A glutamate on a loop of the target stands out in this site, ringed by polar side chains from the starting nanobody. Beside it lies a leucine-rich helical surface, and further along is a patch of tryptophan, glutamate and proline. The target is a DUF7678 domain-containing protein from Selenomonas, and the sequence shown may be just one domain of it. All structures here are computer models, and every change in binding is a prediction drawn from them rather than a measurement.

Target sequence: MYTHGTIQIENETFTYDAKHFDEPSEYGIEGGRISKLGIRKGREVVLNYDRGWVIEPETEGAQLALLAICQKLN

Starting nanobody: QVQLVESGGGSVQAGGSLRLSCAASGTVRLAMYYGWFRQAPGKEREGVAALTGLSFKTYYADSVKGRFTVSLDNAKNTVYLQMNSLKPEDTALYYCAAGTSLRGNSLAEEGYNYWGQGTQVTVSA

Structure prediction before any mutation:
């Protein structure tokens, strides 16, 4: 299943694309259901997970976006 | 300013229970992992239990599996360690820790950037 969305963290807007399943797996974020996740702030990729970490979140906004998306989909 | 404060330590007889609390404040709310560590006299500090908010997965050392339970109350920014069926070998100074690292062993110290001052747990025979 693929989900596209936006998420607002304080005064910042992030867009995201997630591939996720009904069941957790070893390839999911921390053994969860999300196998791919991209988060962008404008044109900048601030997080990329693809069956493993490719780009880890470095800012508070990106980290909070990750936590919020995981609470919904992971 | 102290960002992690443990409480709930004390003395108990073997077979008893204690619940440790760890209140988190400030930037610690960004933590991806919370962990409990312990250090007995003359021993290396070891990971006991950990929890991630990313998937609700918990992690335990073999020595405490089935006896200890880690949990998180996001509303209070407080992590708990419920310790049941306590044994004299559980006697140690217990530390709460928090980390933003997304890699490594969740029970290893290297993943944790914030540490409390510790709370003593003493279990008598």
């Amino acid at each position: 299943m693929y989900t596209h969305g936006t998420i607002q963290i304080e005064n910042e807007t992030f867009t995201y694309d997630a591939k996720h399943f009904d069941e957790p797996s070893e390839y999911g974020i921390e053994g969860g259901r999300i196998s791919k996740l991209g988060i962008r702030k404008g044109r900048e990729v601030v997080l990329n997970y693809d069956r493993g970490w490719v780009i880890e979140p470095e800012t508070e906004g990106a980290q909070l976006a990750l936590l919020a998306i995981c609470q919904k989909l992971n | 300013q102290v960002q992690l404060v443990e409480s709930g330590g004390g003395s108990v007889q073997a077979g008893g229970s204690l619940r440790l609390s760890c209140a988190a404040s400030g930037t610690v709310r960004l933590a991806m992992y919370y962990g409990w560590f312990r250090q007995a006299p003359g021993k290396e500090r070891e990971g006991v239990a950990a929890l991630t908010g990313l998937s609700f997965k918990t992690y335990y050392a073999d020595s405490v599996k089935g006896r200890f339970t880690v949990s998180l109350d996001n509303a209070k920014n407080t992590v708990y360690l419920q310790m049941n069926s306590l044994k004299p070998e559980d006697t140690a100074l217990y530390y709460c820790a928090a980390g933003t690292s997304l890699r490594g062993n969740s029970l290893a110290e290297e993943g944790y950037n914030y540490w409390g001052q510790g709370t003593q747990v003493t279990v008598s025979a």

Residues are numbered sequentially along each chain, without an antibody numbering scheme. The glutamate is the target's Glu30, and the nanobody meets it with Tyr33 from CDR1 and Thr52, Ser55 and Tyr59 from CDR2. The nanobody's Leu30, Met32 and Leu54 cover the helical surface, while Leu102 and Arg103 of CDR3 reach the tryptophan patch. Each mutant is made from the running best, initially this starting design, and compared with it.

## Mutant 1: Y33L + L102G

Y33L + L102G is predicted to bind far more weakly than the starting design. The nanobody's Tyr33 hydrogen-bonds to the target's Glu30 and rests against it, while Leu102 covers the target's Trp53, Glu56 and Pro57. Leucine cannot offer that side-chain hydrogen bond, and glycine has no side chain to cover anything. The mutant has no reliable modelled pose, and either loss could be responsible.

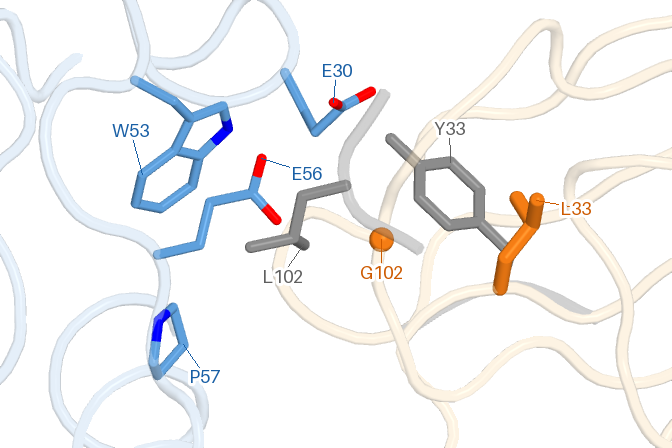
L102G and Y33L laid onto the earlier pose, with old side chains in gray, new ones in orange and the target's Glu30, Trp53, Glu56 and Pro57 in blue. Dashes in these pictures mark polar contacts in a single prediction; the description keeps to bonds found in a majority of the models.

## Mutant 2: R29H + L54G

With R29H + L54G, the nanobody is predicted to bind much worse. Arg29 in CDR1 only grazes the target's Glu10 and Leu67. Leu54 in CDR2 nestles among the target's Ile29, Glu30, Leu66, Leu67 and Cys70, and its backbone hydrogen-bonds to Asn74. Emptying this largely hydrophobic pocket looks like the greater loss, but the mutations come together and the model settles on no convincing pose.

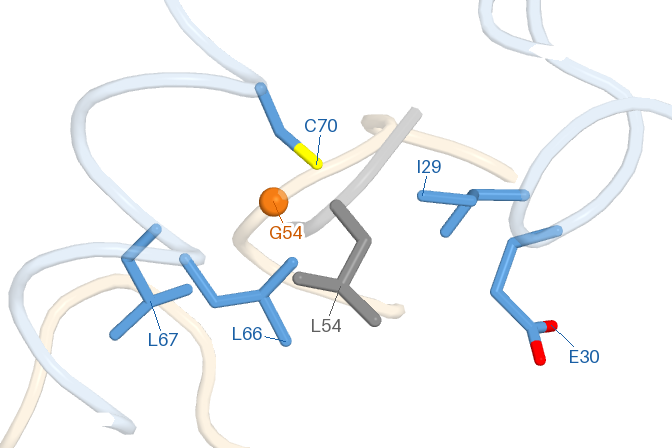
L54G placed on the earlier pose, with the target's Ile29, Glu30, Leu66, Leu67 and Cys70.

## Mutant 3: L54F + R103G

The L54F + R103G mutant is predicted to bind far more weakly. Phenylalanine keeps position 54 hydrophobic, but brings a larger, flat ring to the pocket leucine occupied. Glycine at 103 removes the CDR3 arginine's salt bridge to the target's Glu56. Crowding, lost charge pairing or both could explain the result, and no dependable pose separates them.

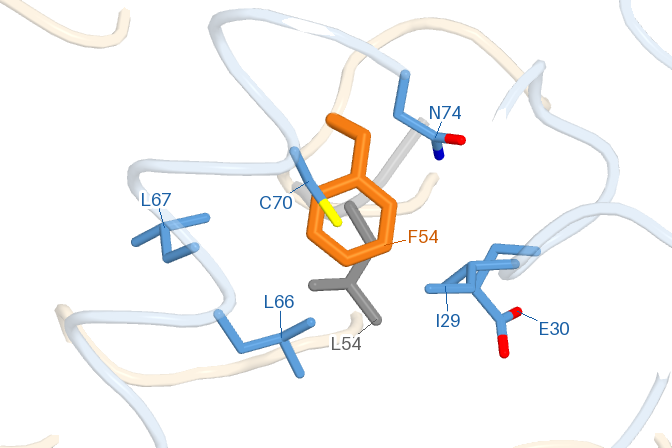
L54F beside the target's Ile29, Glu30, Leu66, Leu67, Cys70 and Asn74.

## Mutant 4: Y33A

Y33A on its own is predicted to bind worse. Alanine lacks both the ring that lies against the target's Glu30 and the hydroxyl that can donate a hydrogen bond to its carboxylate. The mutant's placement is uncertain, but this single change suggests that the tyrosine does useful work.

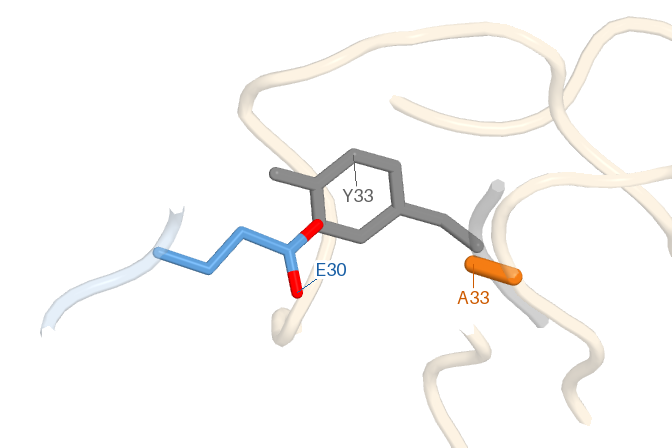
Y33A next to the target's Glu30.

## Mutant 5: K57I

The K57I mutant is predicted to bind more weakly. Lys57 in CDR2 makes only glancing contact with the target's Glu30, whereas isoleucine settles against the target's Gly31. An added contact need not be a gain. A positive charge near a glutamate can help even without a salt bridge, and losing it may outweigh the new packing.

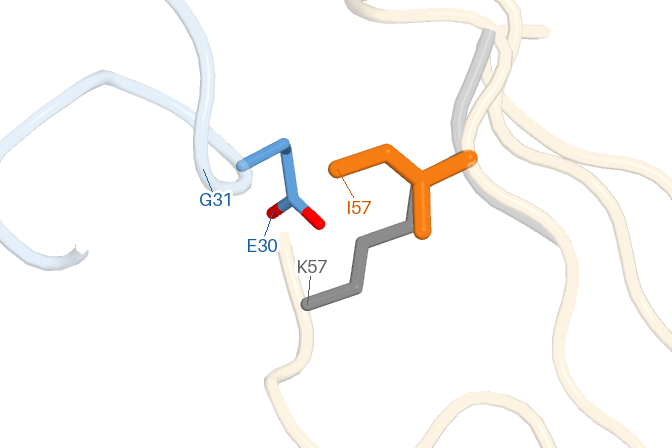
K57I with the target's Glu30 and Gly31.

## Mutant 6: L54V

L54V is predicted to bind far worse, and no trustworthy pose emerges. Valine is only one carbon smaller than leucine, but it branches next to the backbone and has less reach. It probably cannot fill the space between the target's Ile29, Leu66, Leu67 and Cys70. Here position 54 is changed alone, so its sensitivity is clear.

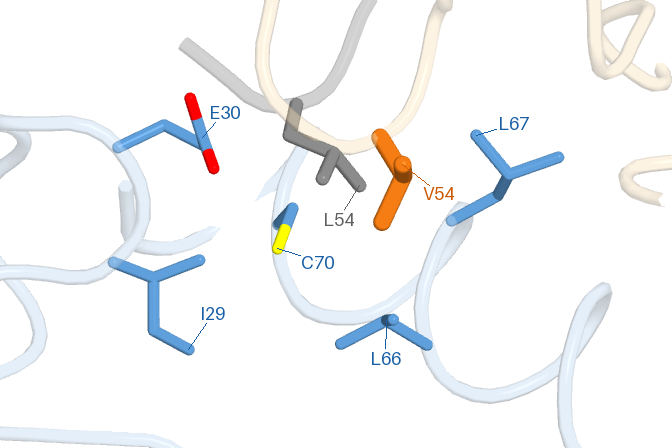
L54V among the target's Ile29, Glu30, Leu66, Leu67 and Cys70.

## Mutant 7: L54W

The larger substitution L54W is predicted to bind much more weakly, again without a settled pose. The indole is probably too bulky for the pocket by the target's Leu66, Leu67 and Cys70. With both smaller and larger hydrophobic residues faring badly, this position appears to depend on leucine's particular shape.

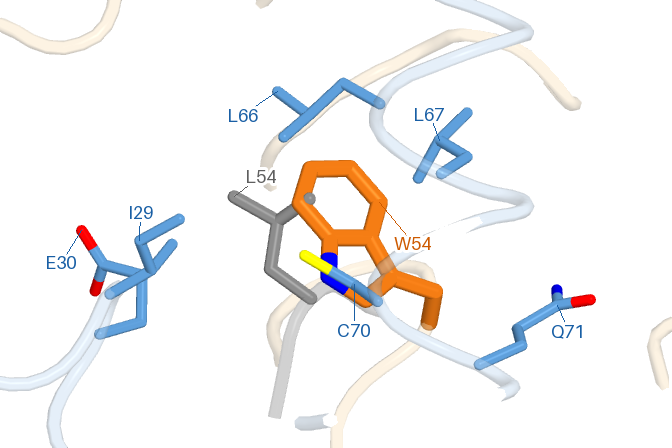
L54W superimposed on the earlier pose, with the target's Ile29, Glu30, Leu66, Leu67, Cys70 and Gln71.

## Mutant 8: Y33V

With Y33V, the design is predicted to bind worse. Valine supplies more hydrophobic bulk than alanine, but it is short and cannot replace tyrosine's hydrogen bond to the target's Glu30. The model cannot place this mutant with confidence, and modest nonpolar bulk seems a poor partner for the carboxylate.

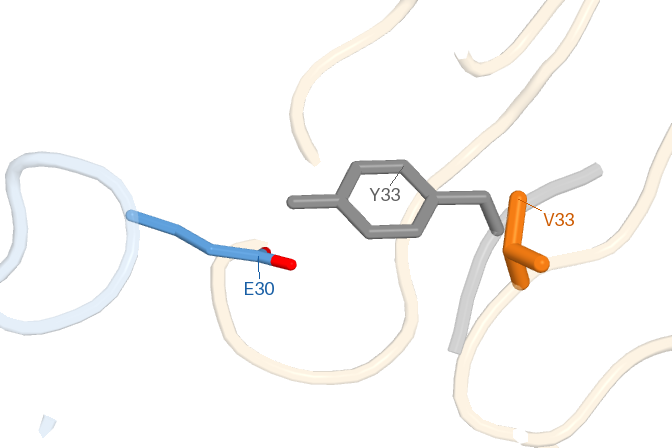
Y33V shown with the target's Glu30.

## Mutant 9: S55L

S55L is predicted to bind far more weakly. Ser55 in CDR2 sits against the target's Glu30 and hydrogen-bonds to its backbone, a close approach that suits a small polar residue. Leucine removes the hydroxyl and needs much more room. Both effects are plausible causes, although there is no reliable pose in which to check them.

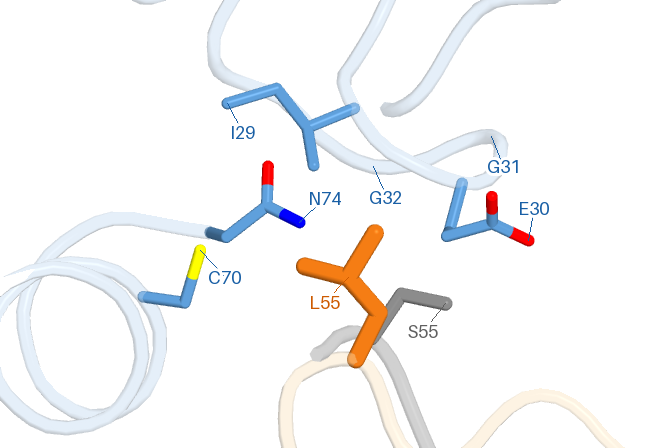
S55L laid over the earlier pose, with the target's Ile29, Glu30, Gly31, Gly32, Cys70 and Asn74.

## Mutant 10: Y33K

The Y33K mutant is predicted to bind worse. Lysine could in principle pair with the target's Glu30, but no credible pose appears to replace the tyrosine's hydrogen bond and packing. Opposite charge is evidently not enough. A rigid ring that holds its donor in place may suit this spot better than a flexible chain.

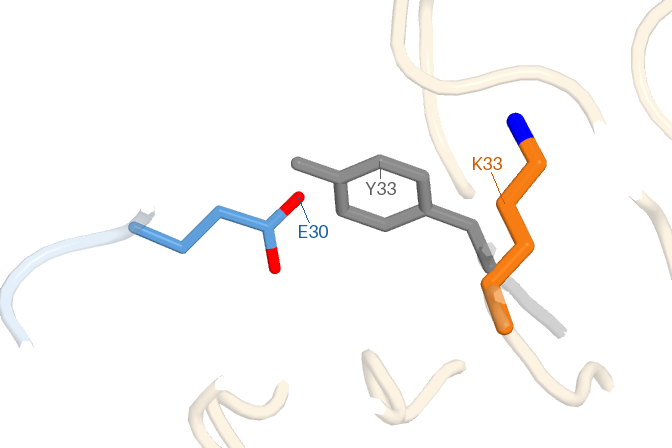
Y33K alongside the target's Glu30.

## Mutant 11: R103P

R103P is predicted to bind more weakly, and its pose is uncertain. It removes the salt bridge from the nanobody's Arg103 to the target's Glu56. Proline also restricts the backbone right beside Leu102, so the cost could come from a reshaped CDR3 as well as from the missing charge.

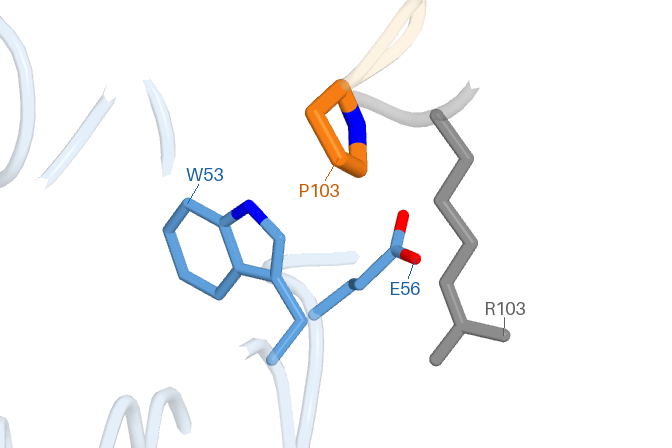
R103P near the target's Trp53 and Glu56.

## Mutant 12: G53L

G53L is predicted to bind more tightly and becomes the running best. Gly53 in CDR2 has no persistent contact with the target, while leucine just reaches the target's Leu67. Meanwhile the nanobody's Met32 loses its packing on the target's Leu66. So small an exchange does not fully explain the gain. Leucine may extend the hydrophobic surface beside Leu54, or steady the loop by replacing a flexible glycine.

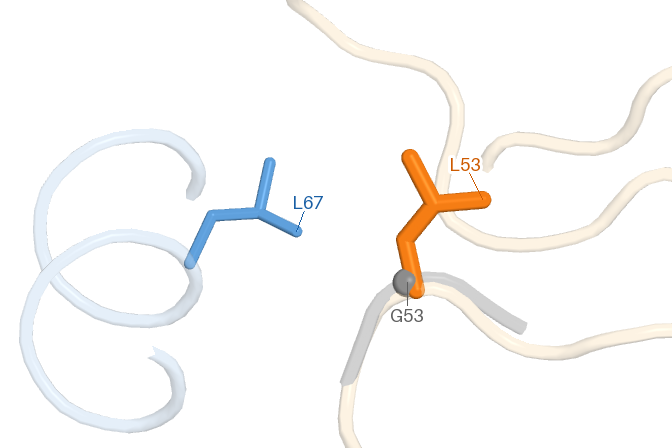
G53L with the target's Leu67.

## Mutant 13: V28T

Added to G53L, V28T is predicted to bind better, and the running best now carries both. Neither valine nor threonine at this CDR1 position makes lasting contact with the target, so the contacts offer no explanation. Threonine has nearly the same shape with a hydroxyl in place of a methyl, which might suit the solvent or the loop's own structure.

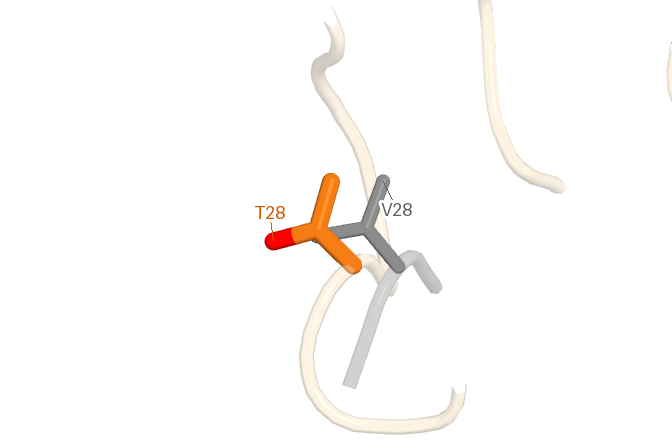
V28T, with no target residue near enough to draw.

## Mutant 14: T52N

T52N is predicted to bind more weakly than the running best. The nanobody's Thr52 packs against the target's Glu30, and asparagine keeps that contact while adding a hydrogen bond. Nearby, the nanobody's Phe56 gains contact with the target's Gln71, and its Lys57 touches the target's Gly31 and hydrogen-bonds to that backbone.

Other interactions give way, however. Tyr59 loses its hydrogen bond to Glu30, Tyr33 no longer packs on it, and Leu54 slips off the target's Ile29. The new bonds seem to come at the price of a better existing arrangement.

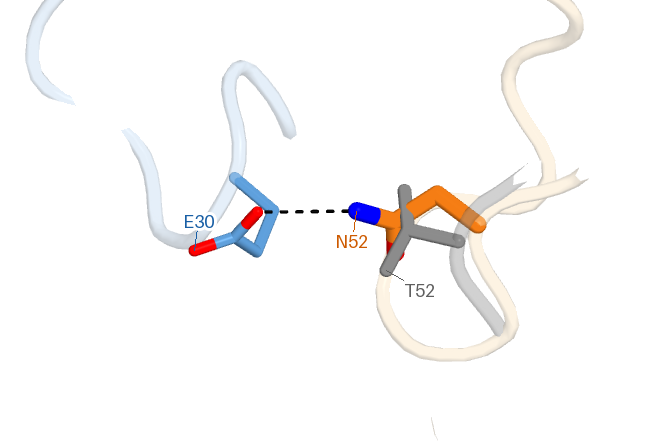
T52N beside the target's Glu30.

## Mutant 15: A31P

With A31P, the nanobody is predicted to bind far worse. Alanine and proline at this CDR1 position both merely brush the target's Leu67. The neighbouring Leu30 loses its packing on the target's Leu64, although Arg103 regains a salt bridge to the target's Glu56, absent in the running best, and packs against it. These shifts hardly account for so large a drop. Proline may distort the backbone that presents Leu30 and Met32 to the helix.

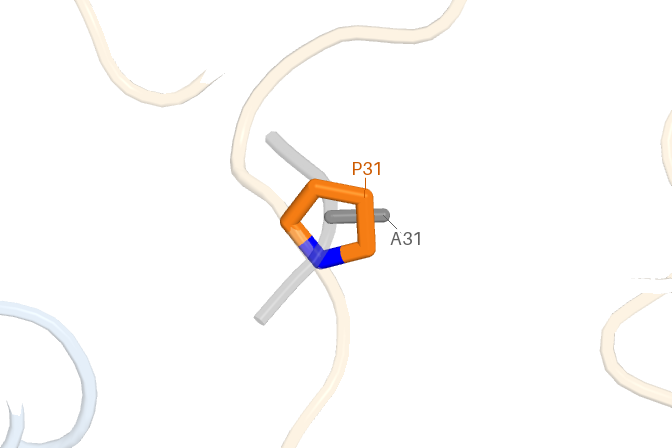
A31P, with no target residue within drawing range.

## Mutant 16: L30I + Y33W

The L30I + Y33W mutant is predicted to bind more weakly. Isoleucine retains Leu30's contacts with the target's Glu60 and Leu64. Tryptophan still lies against the target's Glu30, but without tyrosine's hydrogen bond. The nanobody's Leu54 also loses the target's Leu67, while Arg103 gains packing on Trp53 and a salt bridge to Glu56. The missing hydrogen bond fits the other results at position 33, though neither mutation is tested alone.

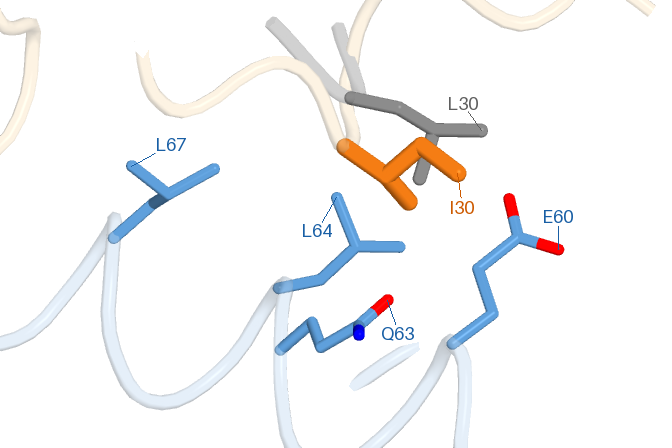
L30I with the target's Glu60, Gln63, Leu64 and Leu67.

## Mutant 17: T52V

T52V is predicted to bind worse. Valine matches threonine's shape and still packs on the target's Glu30, and the nanobody's Lys57 gains contact with the target's Gly31. As with asparagine, though, Tyr59 loses its hydrogen bond to Glu30. That shared loss suggests that threonine's combination of shape and hydroxyl helps organize the side chains around the glutamate.

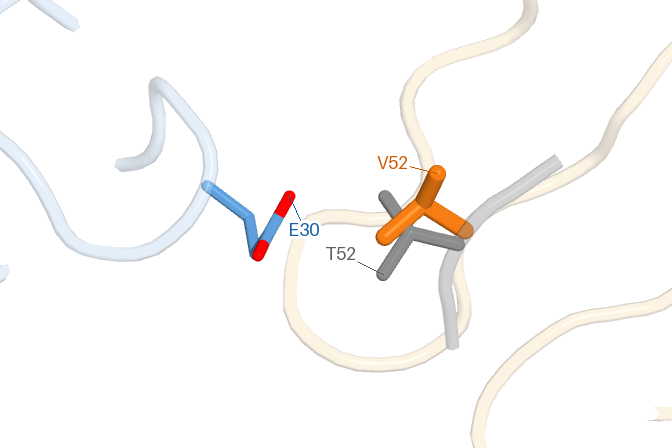
T52V next to the target's Glu30.

## Mutant 18: S101R + L102I

S101R + L102I is predicted to bind more tightly and takes over as the running best. Isoleucine at 102 covers the target's Trp53, Glu56 and Pro57, just as leucine does. Neither serine nor arginine at 101 holds a stable contact with the target. A snugger fit or added positive charge near an acidic surface could help, but the contacts do not show why, and neither mutation can be credited separately.

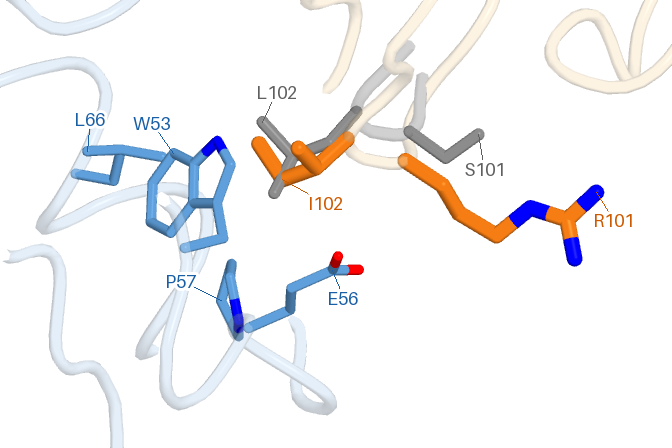
L102I and S101R with the target's Trp53, Glu56, Pro57 and Leu66.

## The final design

The best design overall carries V28T + G53L + S101R + L102I. It is predicted to bind far better than the starting nanobody, and its interface is modelled with confidence.

Final nanobody: QVQLVESGGGSVQAGGSLRLSCAASGTTRLAMYYGWFRQAPGKEREGVAALTLLSFKTYYADSVKGRFTVSLDNAKNTVYLQMNSLKPEDTALYYCAAGTRIRGNSLAEEGYNYWGQGTQVTVSA

In this model, the nanobody's Arg29 forms salt bridges with the target's Glu10 and Glu60 and packs on Leu64. The backbone of Thr100 hydrogen-bonds to the target's Gln63, and Met32 again touches Leu66. Arg103's salt bridge is absent. None of these nanobody residues differs from the start, a reminder that mutations can shift contacts elsewhere.

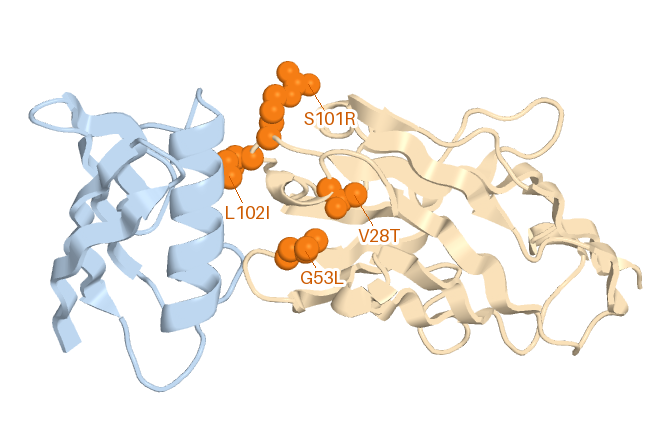
The whole final complex, with the target in pale blue, the nanobody in pale orange and the side chains that differ from the start as orange spheres.

## What this target wants

Around the target's Glu30, the predictions favor precisely placed hydroxyl groups: Tyr33 and Tyr59 as hydrogen-bond partners, a small Ser55 against the target backbone, and Thr52 packed alongside. Lysine is preferred to isoleucine at nearby position 57.

On the helical surface, they favor leucine at 54 in the pocket formed by the target's Ile29, Leu66, Leu67 and Cys70, with Leu30 and Met32 covering the adjoining stretch and Arg29 facing the nearby glutamates. The target's Trp53 patch is well served by a branched hydrophobic residue at 102. The predicted gains come from the margins, with Leu53, Thr28 and the pairing of Arg101 with Ile102.

The predictions argue against resizing Leu54, replacing Tyr33 or Thr52, putting a bulky hydrophobic residue at 55, or introducing proline at 31 or 103. They favor keeping the network around Glu30 intact over adding a new contact that disturbs it.